Q: The target is a T2SS substrate NttA domain-containing protein from Gammaproteobacteria.

Target sequence: MVKYKNLVLTCLFLTLLTISAAPKGMPKDAWLKSFMPAEVAWHCNDPKSPIKNDFKGSLAECNSKVTQLFVSCTTSVKNVSIPDVLVSRQEAIKYGSIVGECIGAYYFGGDHLKMFNAAQQKT

Starting nanobody, numbered sequentially: QVQLQESGGGLVQPGGSLRLSCAASGFTVSDMYMRWYRQAPGEEREFVAFIYPISGMTNYADSVKGRFTISRDNGKNTLYLQMNSLKPEDTAVYFCVASLRFSDESWGQGTQVTVSS

Predicted complex (target, then binder):
Amino acid sequence: MVKYKNLVLTCLFLTLLTISAAPKGMPKDAWLKSFMPAEVAWHCNDPKSPIKNDFKGSLAECNSKVTQLFVSCTTSVKNVSIPDVLVSRQEAIKYGSIVGECIGAYYFGGDHLKMFNAAQQKT
Amino acid sequence: QVQLQESGGGLVQPGGSLRLSCAASGFTVSDMYMRWYRQAPGEEREFVAFIYPISGMTNYADSVKGRFTISRDNGKNTLYLQMNSLKPEDTAVYFCVASLRFSDESWGQGTQVTVSS
């Protein structure tokens, strides 16, 4: 191999020892740790969020409630089955959306929860 | 190249009804977080209605609950806003909005709704 290609491959191998597990997938626990702050902020701060438009308390109270729902939706709710390793950006988007709708469904309850459960059983 | 085109706005008397449509292209409406926003002159944009992509769950601003209904027709790739019992304070430009959760928003050009006698 030419000297330029060997330098590039050596740099890729050094980064691949740290990155090759990451490019092929992210473990569920690592993904949840990075995802939770963004998810909580979306529900409590983003004008697109139905919870943002409904919640009557402080930001701190919203963050606490949504964090509790996040934990429930990622550990206890049977209809949310996150794989042990997420292997693509598309998978992260898919399961992020399912977790986000689970949080909304449990926050509003009633018909929202029925619709969420029905949608999940069709998969 | 997400594209959104609103229609169905116009002039209506108080107590009247309108149905807004948002024709979508470049994506499927059931893949996105779809919303209606409105903006009156000199005011900030105001959330009106939301529909969840996976479940179809809906939510509304308090000011429109019971009067407005968001829906979608996936066969026509179209989002709707049925507006009943219209009031002068509903006068605004209404926008259809689409996004993934953490992506940039795509906005339509808006359709004017005027509620006046």

A: The structures here are computed, so every effect on binding is a prediction rather than a measurement.

Q: What comes of tyrosine in place of the binder's Met32, a CDR1 residue with no steady target contact?

A: Predicted binding is about the same. Tyrosine finds no lasting partner either, and the starting design remains the baseline.

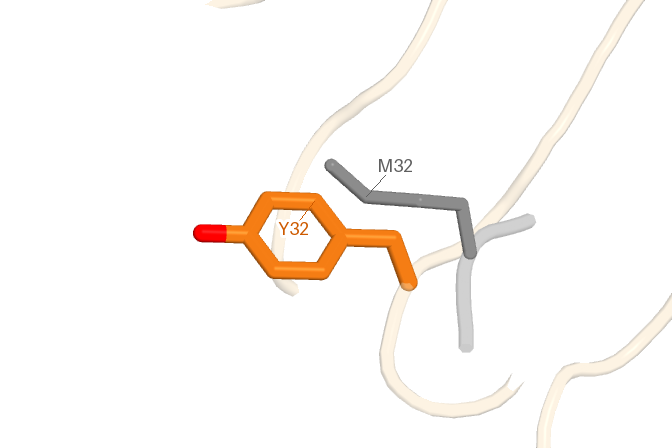
Tyrosine in place of Met32, with no target residue near enough to draw; close-ups show old side chains gray, new ones orange and target residues blue. In every panel, a dashed line is a polar contact in that particular model; the description keeps to bonds found in a majority of the models.

Q: Suppose that mutation comes with aspartate in place of Leu100, which also lacks a steady contact, in CDR3?

A: This is a better predicted binder and becomes the baseline. Both new residues rest against the target's Ile93, and the pose shifts: the binder's Asp31 reaches the target's Lys94 and Ser97, while contacts with target Pro47, Pro50 and Asn53 fall away. Tyrosine alone changed little, so aspartate probably matters, perhaps in partnership with it.

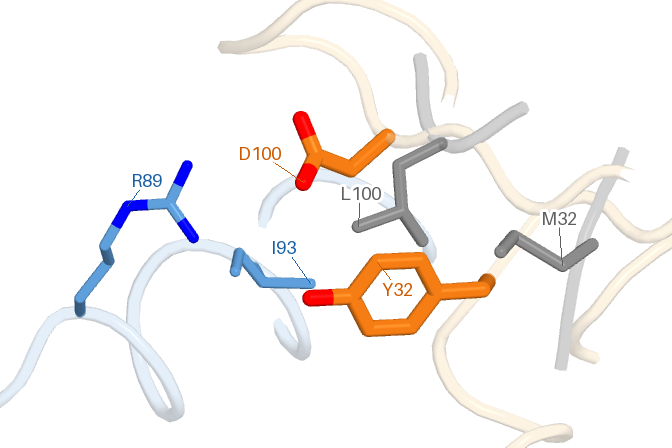
Aspartate in place of Leu100 and tyrosine in place of Met32, with target Arg89 and Ile93.

Q: Ile54 in CDR2 lies against the target's Ile98, Glu101, Phe116 and Gln120, and its backbone hydrogen-bonds to that glutamate. What about serine here?

A: The variant is expected to be a far weaker binder, with no reliable pose. A small polar side chain probably leaves this partly hydrophobic patch uncovered.

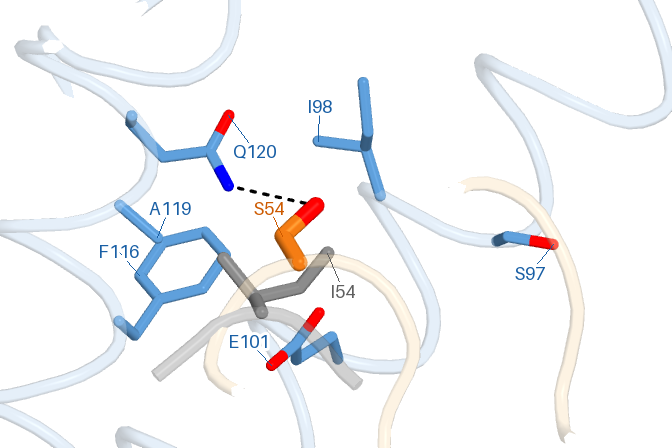
Serine in place of Ile54, with target Ile98, Glu101, Phe116 and Gln120.

Q: And leucine in place of Phe102, the CDR3 ring touching the target's Phe35, Ala92, Ile93 and Gly96?

A: That is a poorer predicted binder. Leucine keeps only target Ala92 and Ile93, apparently lacking the ring's reach.

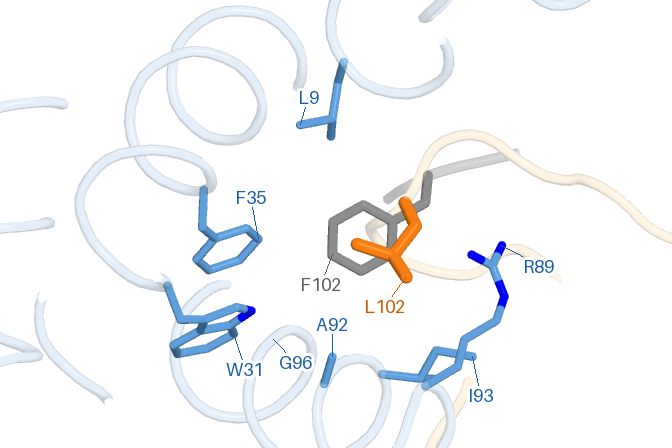
Leucine in place of Phe102, with target Phe35, Ala92, Ile93 and Gly96.

Q: Tyr32 touches the target's Ile93, and CDR3's Glu105 forms a salt bridge with the target's Lys48. What if they become phenylalanine and tryptophan, respectively?

A: A far weaker binder is expected, and its placement is uncertain. A hydroxyl and a charge vanish while bulk is added, and the effects cannot be separated.

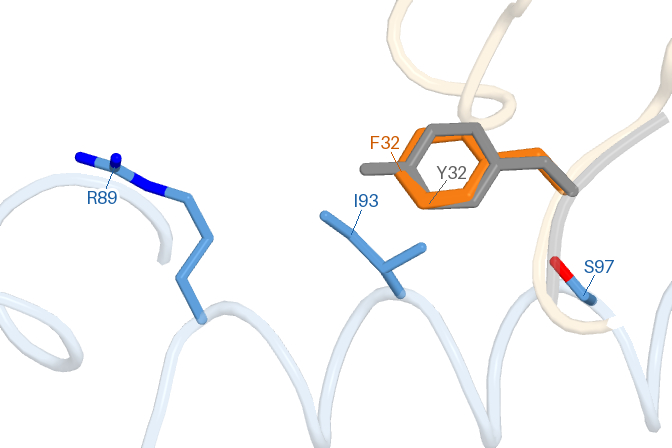
Phenylalanine in place of Tyr32, with target Arg89, Ile93 and Ser97.

Q: How about lysine in place of Tyr33 in CDR1 and histidine in place of Pro53 in CDR2? Both original residues touch the target's Ser97.

A: The pair makes a far poorer predicted binder, without a dependable pose. Losing either the aromatic surface or proline's rigidity could disturb the fit.

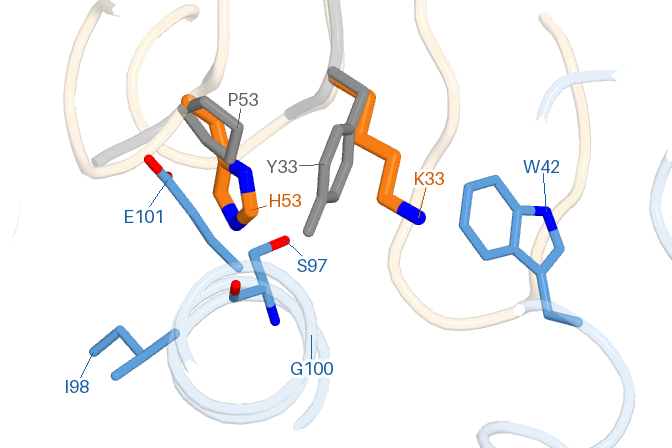
Lysine in place of Tyr33 and histidine in place of Pro53, laid onto the baseline's pose, with target Trp42, Ser97 and Glu101.

Q: What does valine do in place of Ile54, against the target's Ile98, Glu101, Phe116 and Gln120?

A: It is expected to be a stronger binder, and is carried forward. The contacts and backbone hydrogen bond are unchanged, so they do not explain the gain. Valine may fit more comfortably while keeping the branched hydrophobic shape that serine lacks.

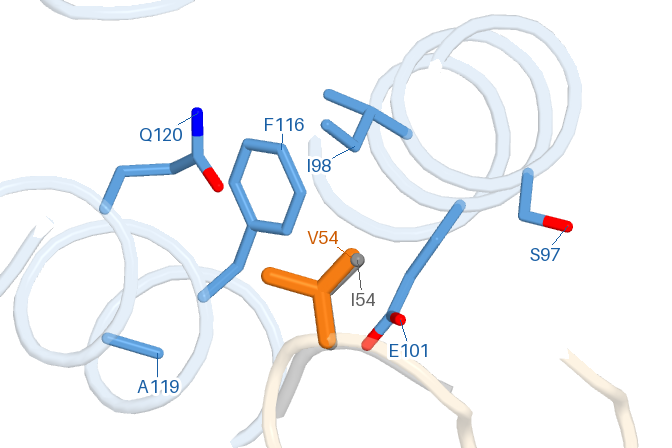
Valine in place of Ile54, with target Ile98, Glu101, Phe116 and Gln120.

Q: Met57 in CDR2 meets the target's Asp111, His112 and Met115. How does leucine fare there?

A: It is a far poorer predicted binder, with no convincing placement. Methionine's flexible, unbranched chain may follow this surface in a way leucine cannot.

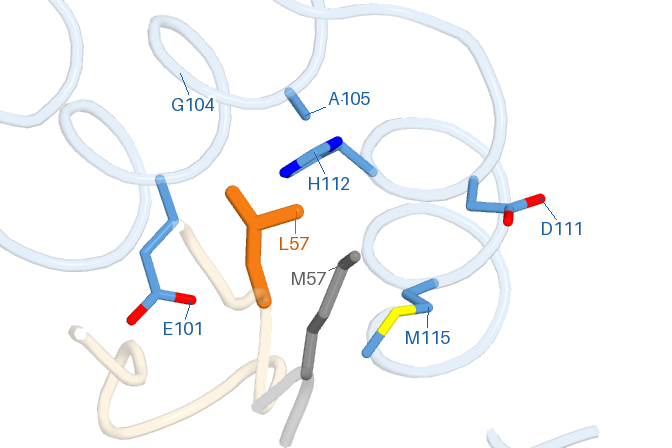
Leucine in place of Met57, with target Asp111, His112 and Met115.

Q: And isoleucine in place of Val29, which sits in CDR1 without a steady target contact?

A: This variant is a better predicted binder and the new baseline. Isoleucine has no steady contact either, so any benefit is presumably indirect, perhaps through support of the loop.

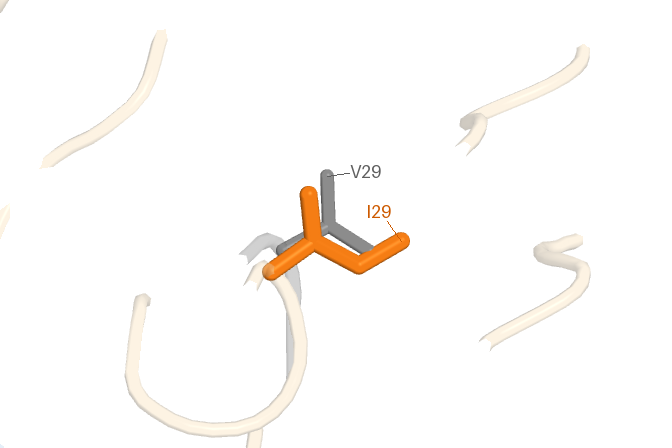
Isoleucine in place of Val29, with no target residue near enough to draw.

Q: In CDR2, Ser55 hydrogen-bonds to the target's Glu101 through backbone and side chain and touches its Met115 and Phe116, while Gly56 grazes that methionine. What about leucine in place of Ser55 with valine in place of Gly56?

A: Expect a far weaker binder, whose pose is unresolved. The hydroxyl is gone and the turn may be crowded, though either mutation could be responsible.

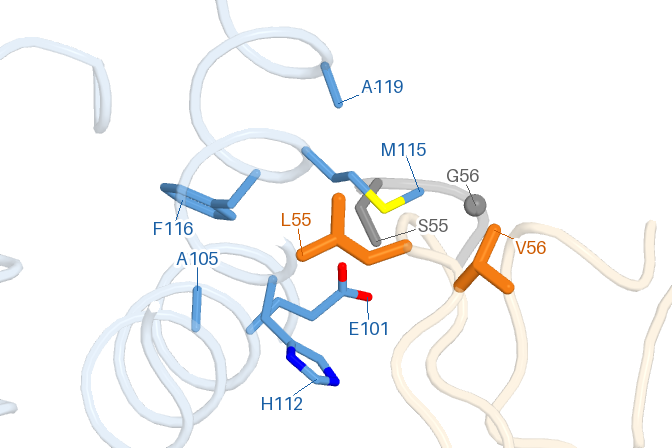
Leucine in place of Ser55 and valine in place of Gly56, with target Glu101, Met115 and Phe116.

Q: What happens with leucine in place of Val54, which contacts the target's Ile98, Glu101, Phe116 and Gln120?

A: It makes a far poorer predicted binder. The backbone hydrogen bond survives, but packing moves off target Ile98 and Glu101 and onto Ala119. The site seems to prefer branching next to the backbone, as in valine and isoleucine.

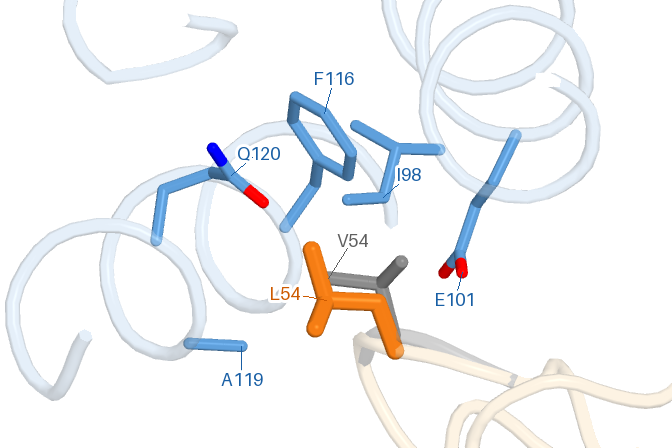
Leucine in place of Val54, with target Ile98, Glu101, Phe116 and Ala119.

Q: Arg101 in CDR3 lies against the target's Trp42 and forms a salt bridge with its Glu39. Suppose it becomes tyrosine, with phenylalanine in place of Tyr32, beside the target's Ile93?

A: This is expected to be a far weaker binder. Phenylalanine keeps its contact. The new tyrosine touches target Glu39 and Gly96 but loses Trp42 and the salt bridge, and the binder's Tyr33 loses a hydrogen bond to the target's Ser97 backbone. The missing charge is a plausible cause, though neither mutation is isolated.

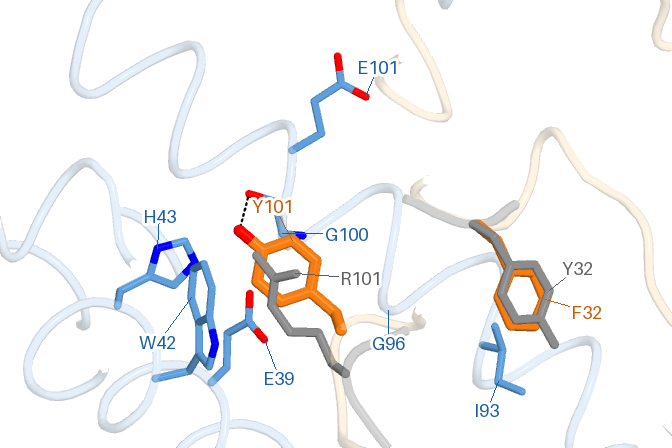
Tyrosine in place of Arg101 and phenylalanine in place of Tyr32, with target Glu39, Trp42 and Ile93.

Q: What about glycine in place of Ser55, the hydrogen-bond partner of the target's Glu101?

A: Glycine gives a far poorer predicted binder with no trustworthy pose. It adds no bulk, which suggests that serine's hydroxyl itself matters.

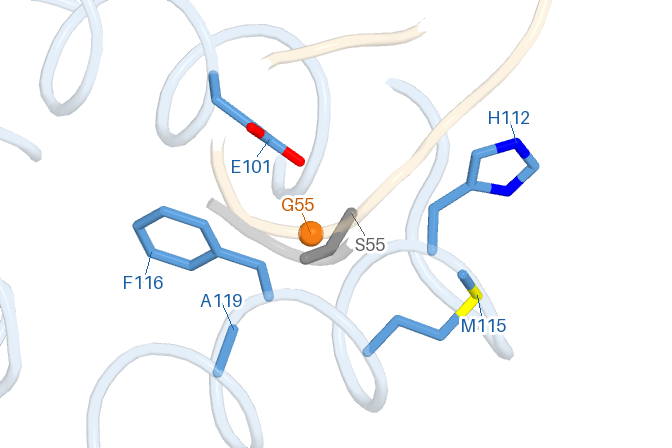
Glycine in place of Ser55, with target Glu101, Met115 and Phe116.

Q: And valine in place of Met57, now touching the target's His112 and Met115?

A: The variant is expected to be a far weaker binder, and its position is unclear. As with leucine, a shorter, branched chain seems a poor substitute.

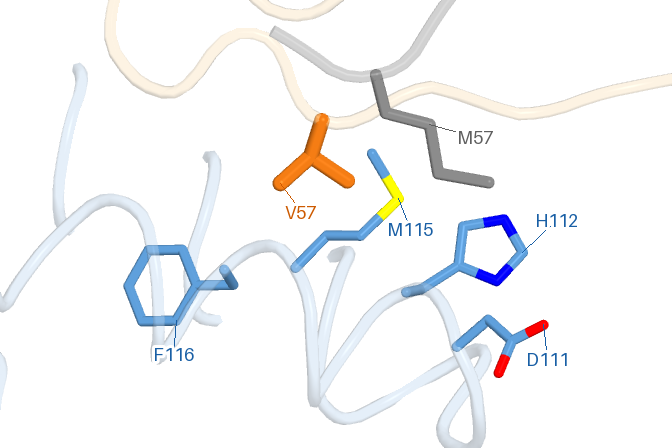
Valine in place of Met57, with target His112 and Met115.

Q: Phe102 now contacts the target's Trp31, Phe35, Ala92, Ile93 and Gly96. How does tryptophan compare?

A: It is a far poorer predicted binder. Contacts with target Trp31 and Ala92 disappear, and the binder's Arg101 packs less against target Glu39, although binder Glu105 gains packing with target Lys48. With leucine apparently too small, tryptophan looks too large.

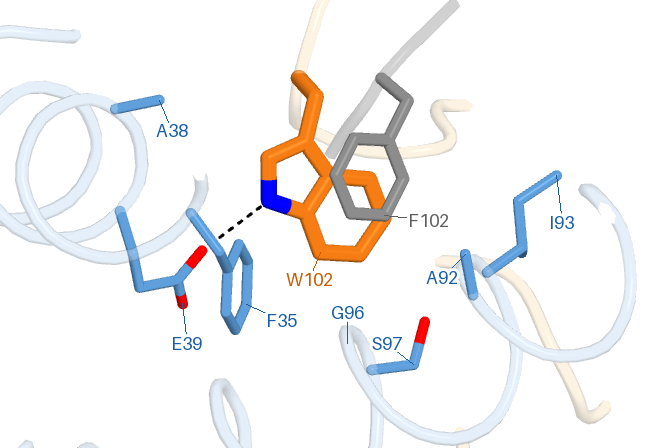
Tryptophan in place of Phe102, with target Phe35, Ala92, Ile93 and Gly96.

Q: Phe27 in CDR1 brushes the target's Gln90, and Ser103 in CDR3 hydrogen-bonds to the target's Arg89. What if glycine replaces both?

A: This is expected to be a stronger binder and becomes the baseline. Gly27 still only skims the target, and Gly103 has no steady contact. However, the binder's Asp100 and Asp104 gain salt bridges with target Arg89, while binder Glu105 loses its bridge to target Lys48. Added flexibility may let the loops settle differently, but neither glycine can be credited alone.

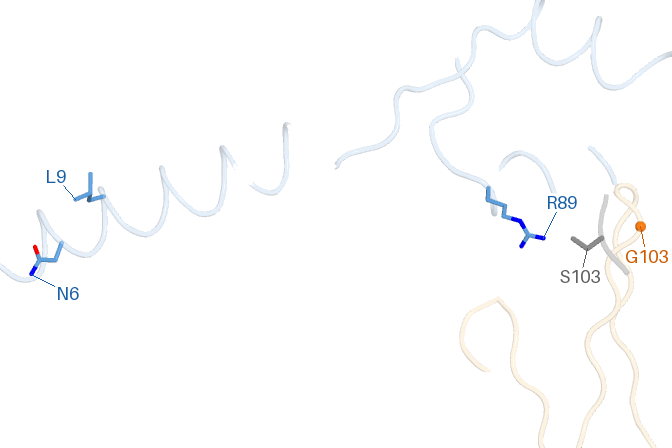
Glycine in place of Ser103, with target Asn6, Leu9 and Arg89.

Q: Asp31 in CDR1 touches the target's Lys94 and bonds through its backbone to target Ser97. Arg101 meets the target's Phe35, Trp42 and Gly96 and pairs with its Glu39. What about leucine in place of Asp31 with isoleucine in place of Arg101?

A: Together they make a far poorer predicted binder. Both keep their packing, but the salt bridge goes, as does the bond from binder Tyr33 to target Ser97. Hydrophobic contact seems not to replace charge, though either mutation may contribute.

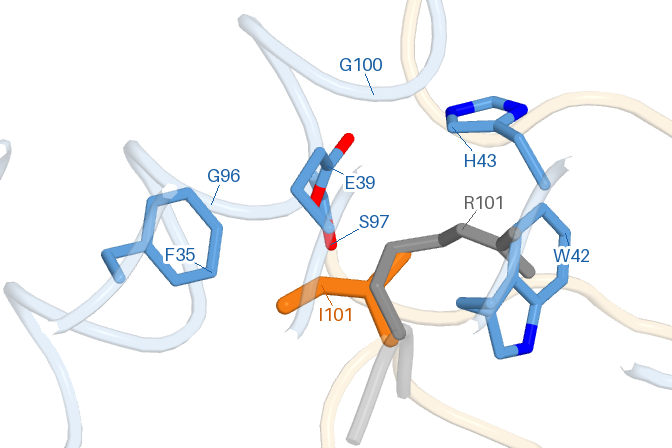
Isoleucine in place of Arg101, with target Phe35, Glu39, Trp42 and Gly96.

Q: Which design comes out best overall?

A: The variant with both glycines, a far better predicted binder than the start, with a confidently modelled interface. It carries Gly27, Ile29, Tyr32, Val54, Asp100 and Gly103.

Its sequence: QVQLQESGGGLVQPGGSLRLSCAASGGTISDYYMRWYRQAPGEEREFVAFIYPVSGMTNYADSVKGRFTISRDNGKNTLYLQMNSLKPEDTAVYFCVASDRFGDESWGQGTQVTVSS

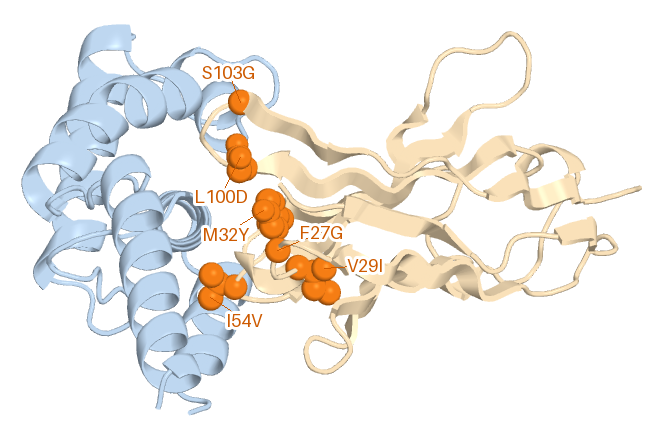
The whole final complex, target pale blue and binder pale orange, with side chains that differ from the start as orange spheres.

Q: What does this target want from a binder?

A: The predictions favor a close fit to its helices. In CDR2, that means compact, hydrophobic Val54 against target Ile98 and Phe116, the Ser55 hydroxyl at target Glu101, and flexible Met57 along target His112 and Met115.

In CDR3, they favor a medium-sized ring, Phe102, beside target Trp31, Phe35 and Ala92. Complementary charges also appear useful, though the evidence comes from paired mutations: binder Arg101 with target Glu39, and binder Asp100 and Asp104 with target Arg89. The binder's Asp31, Tyr32, Tyr33 and Pro53 cover the target's helix from Gln90 to Glu101.

The predictions argue against serine or leucine at binder position 54, losing the hydroxyl at 55, branched chains at 57, resizing the ring at 102 and, less certainly, removing the charge at 101.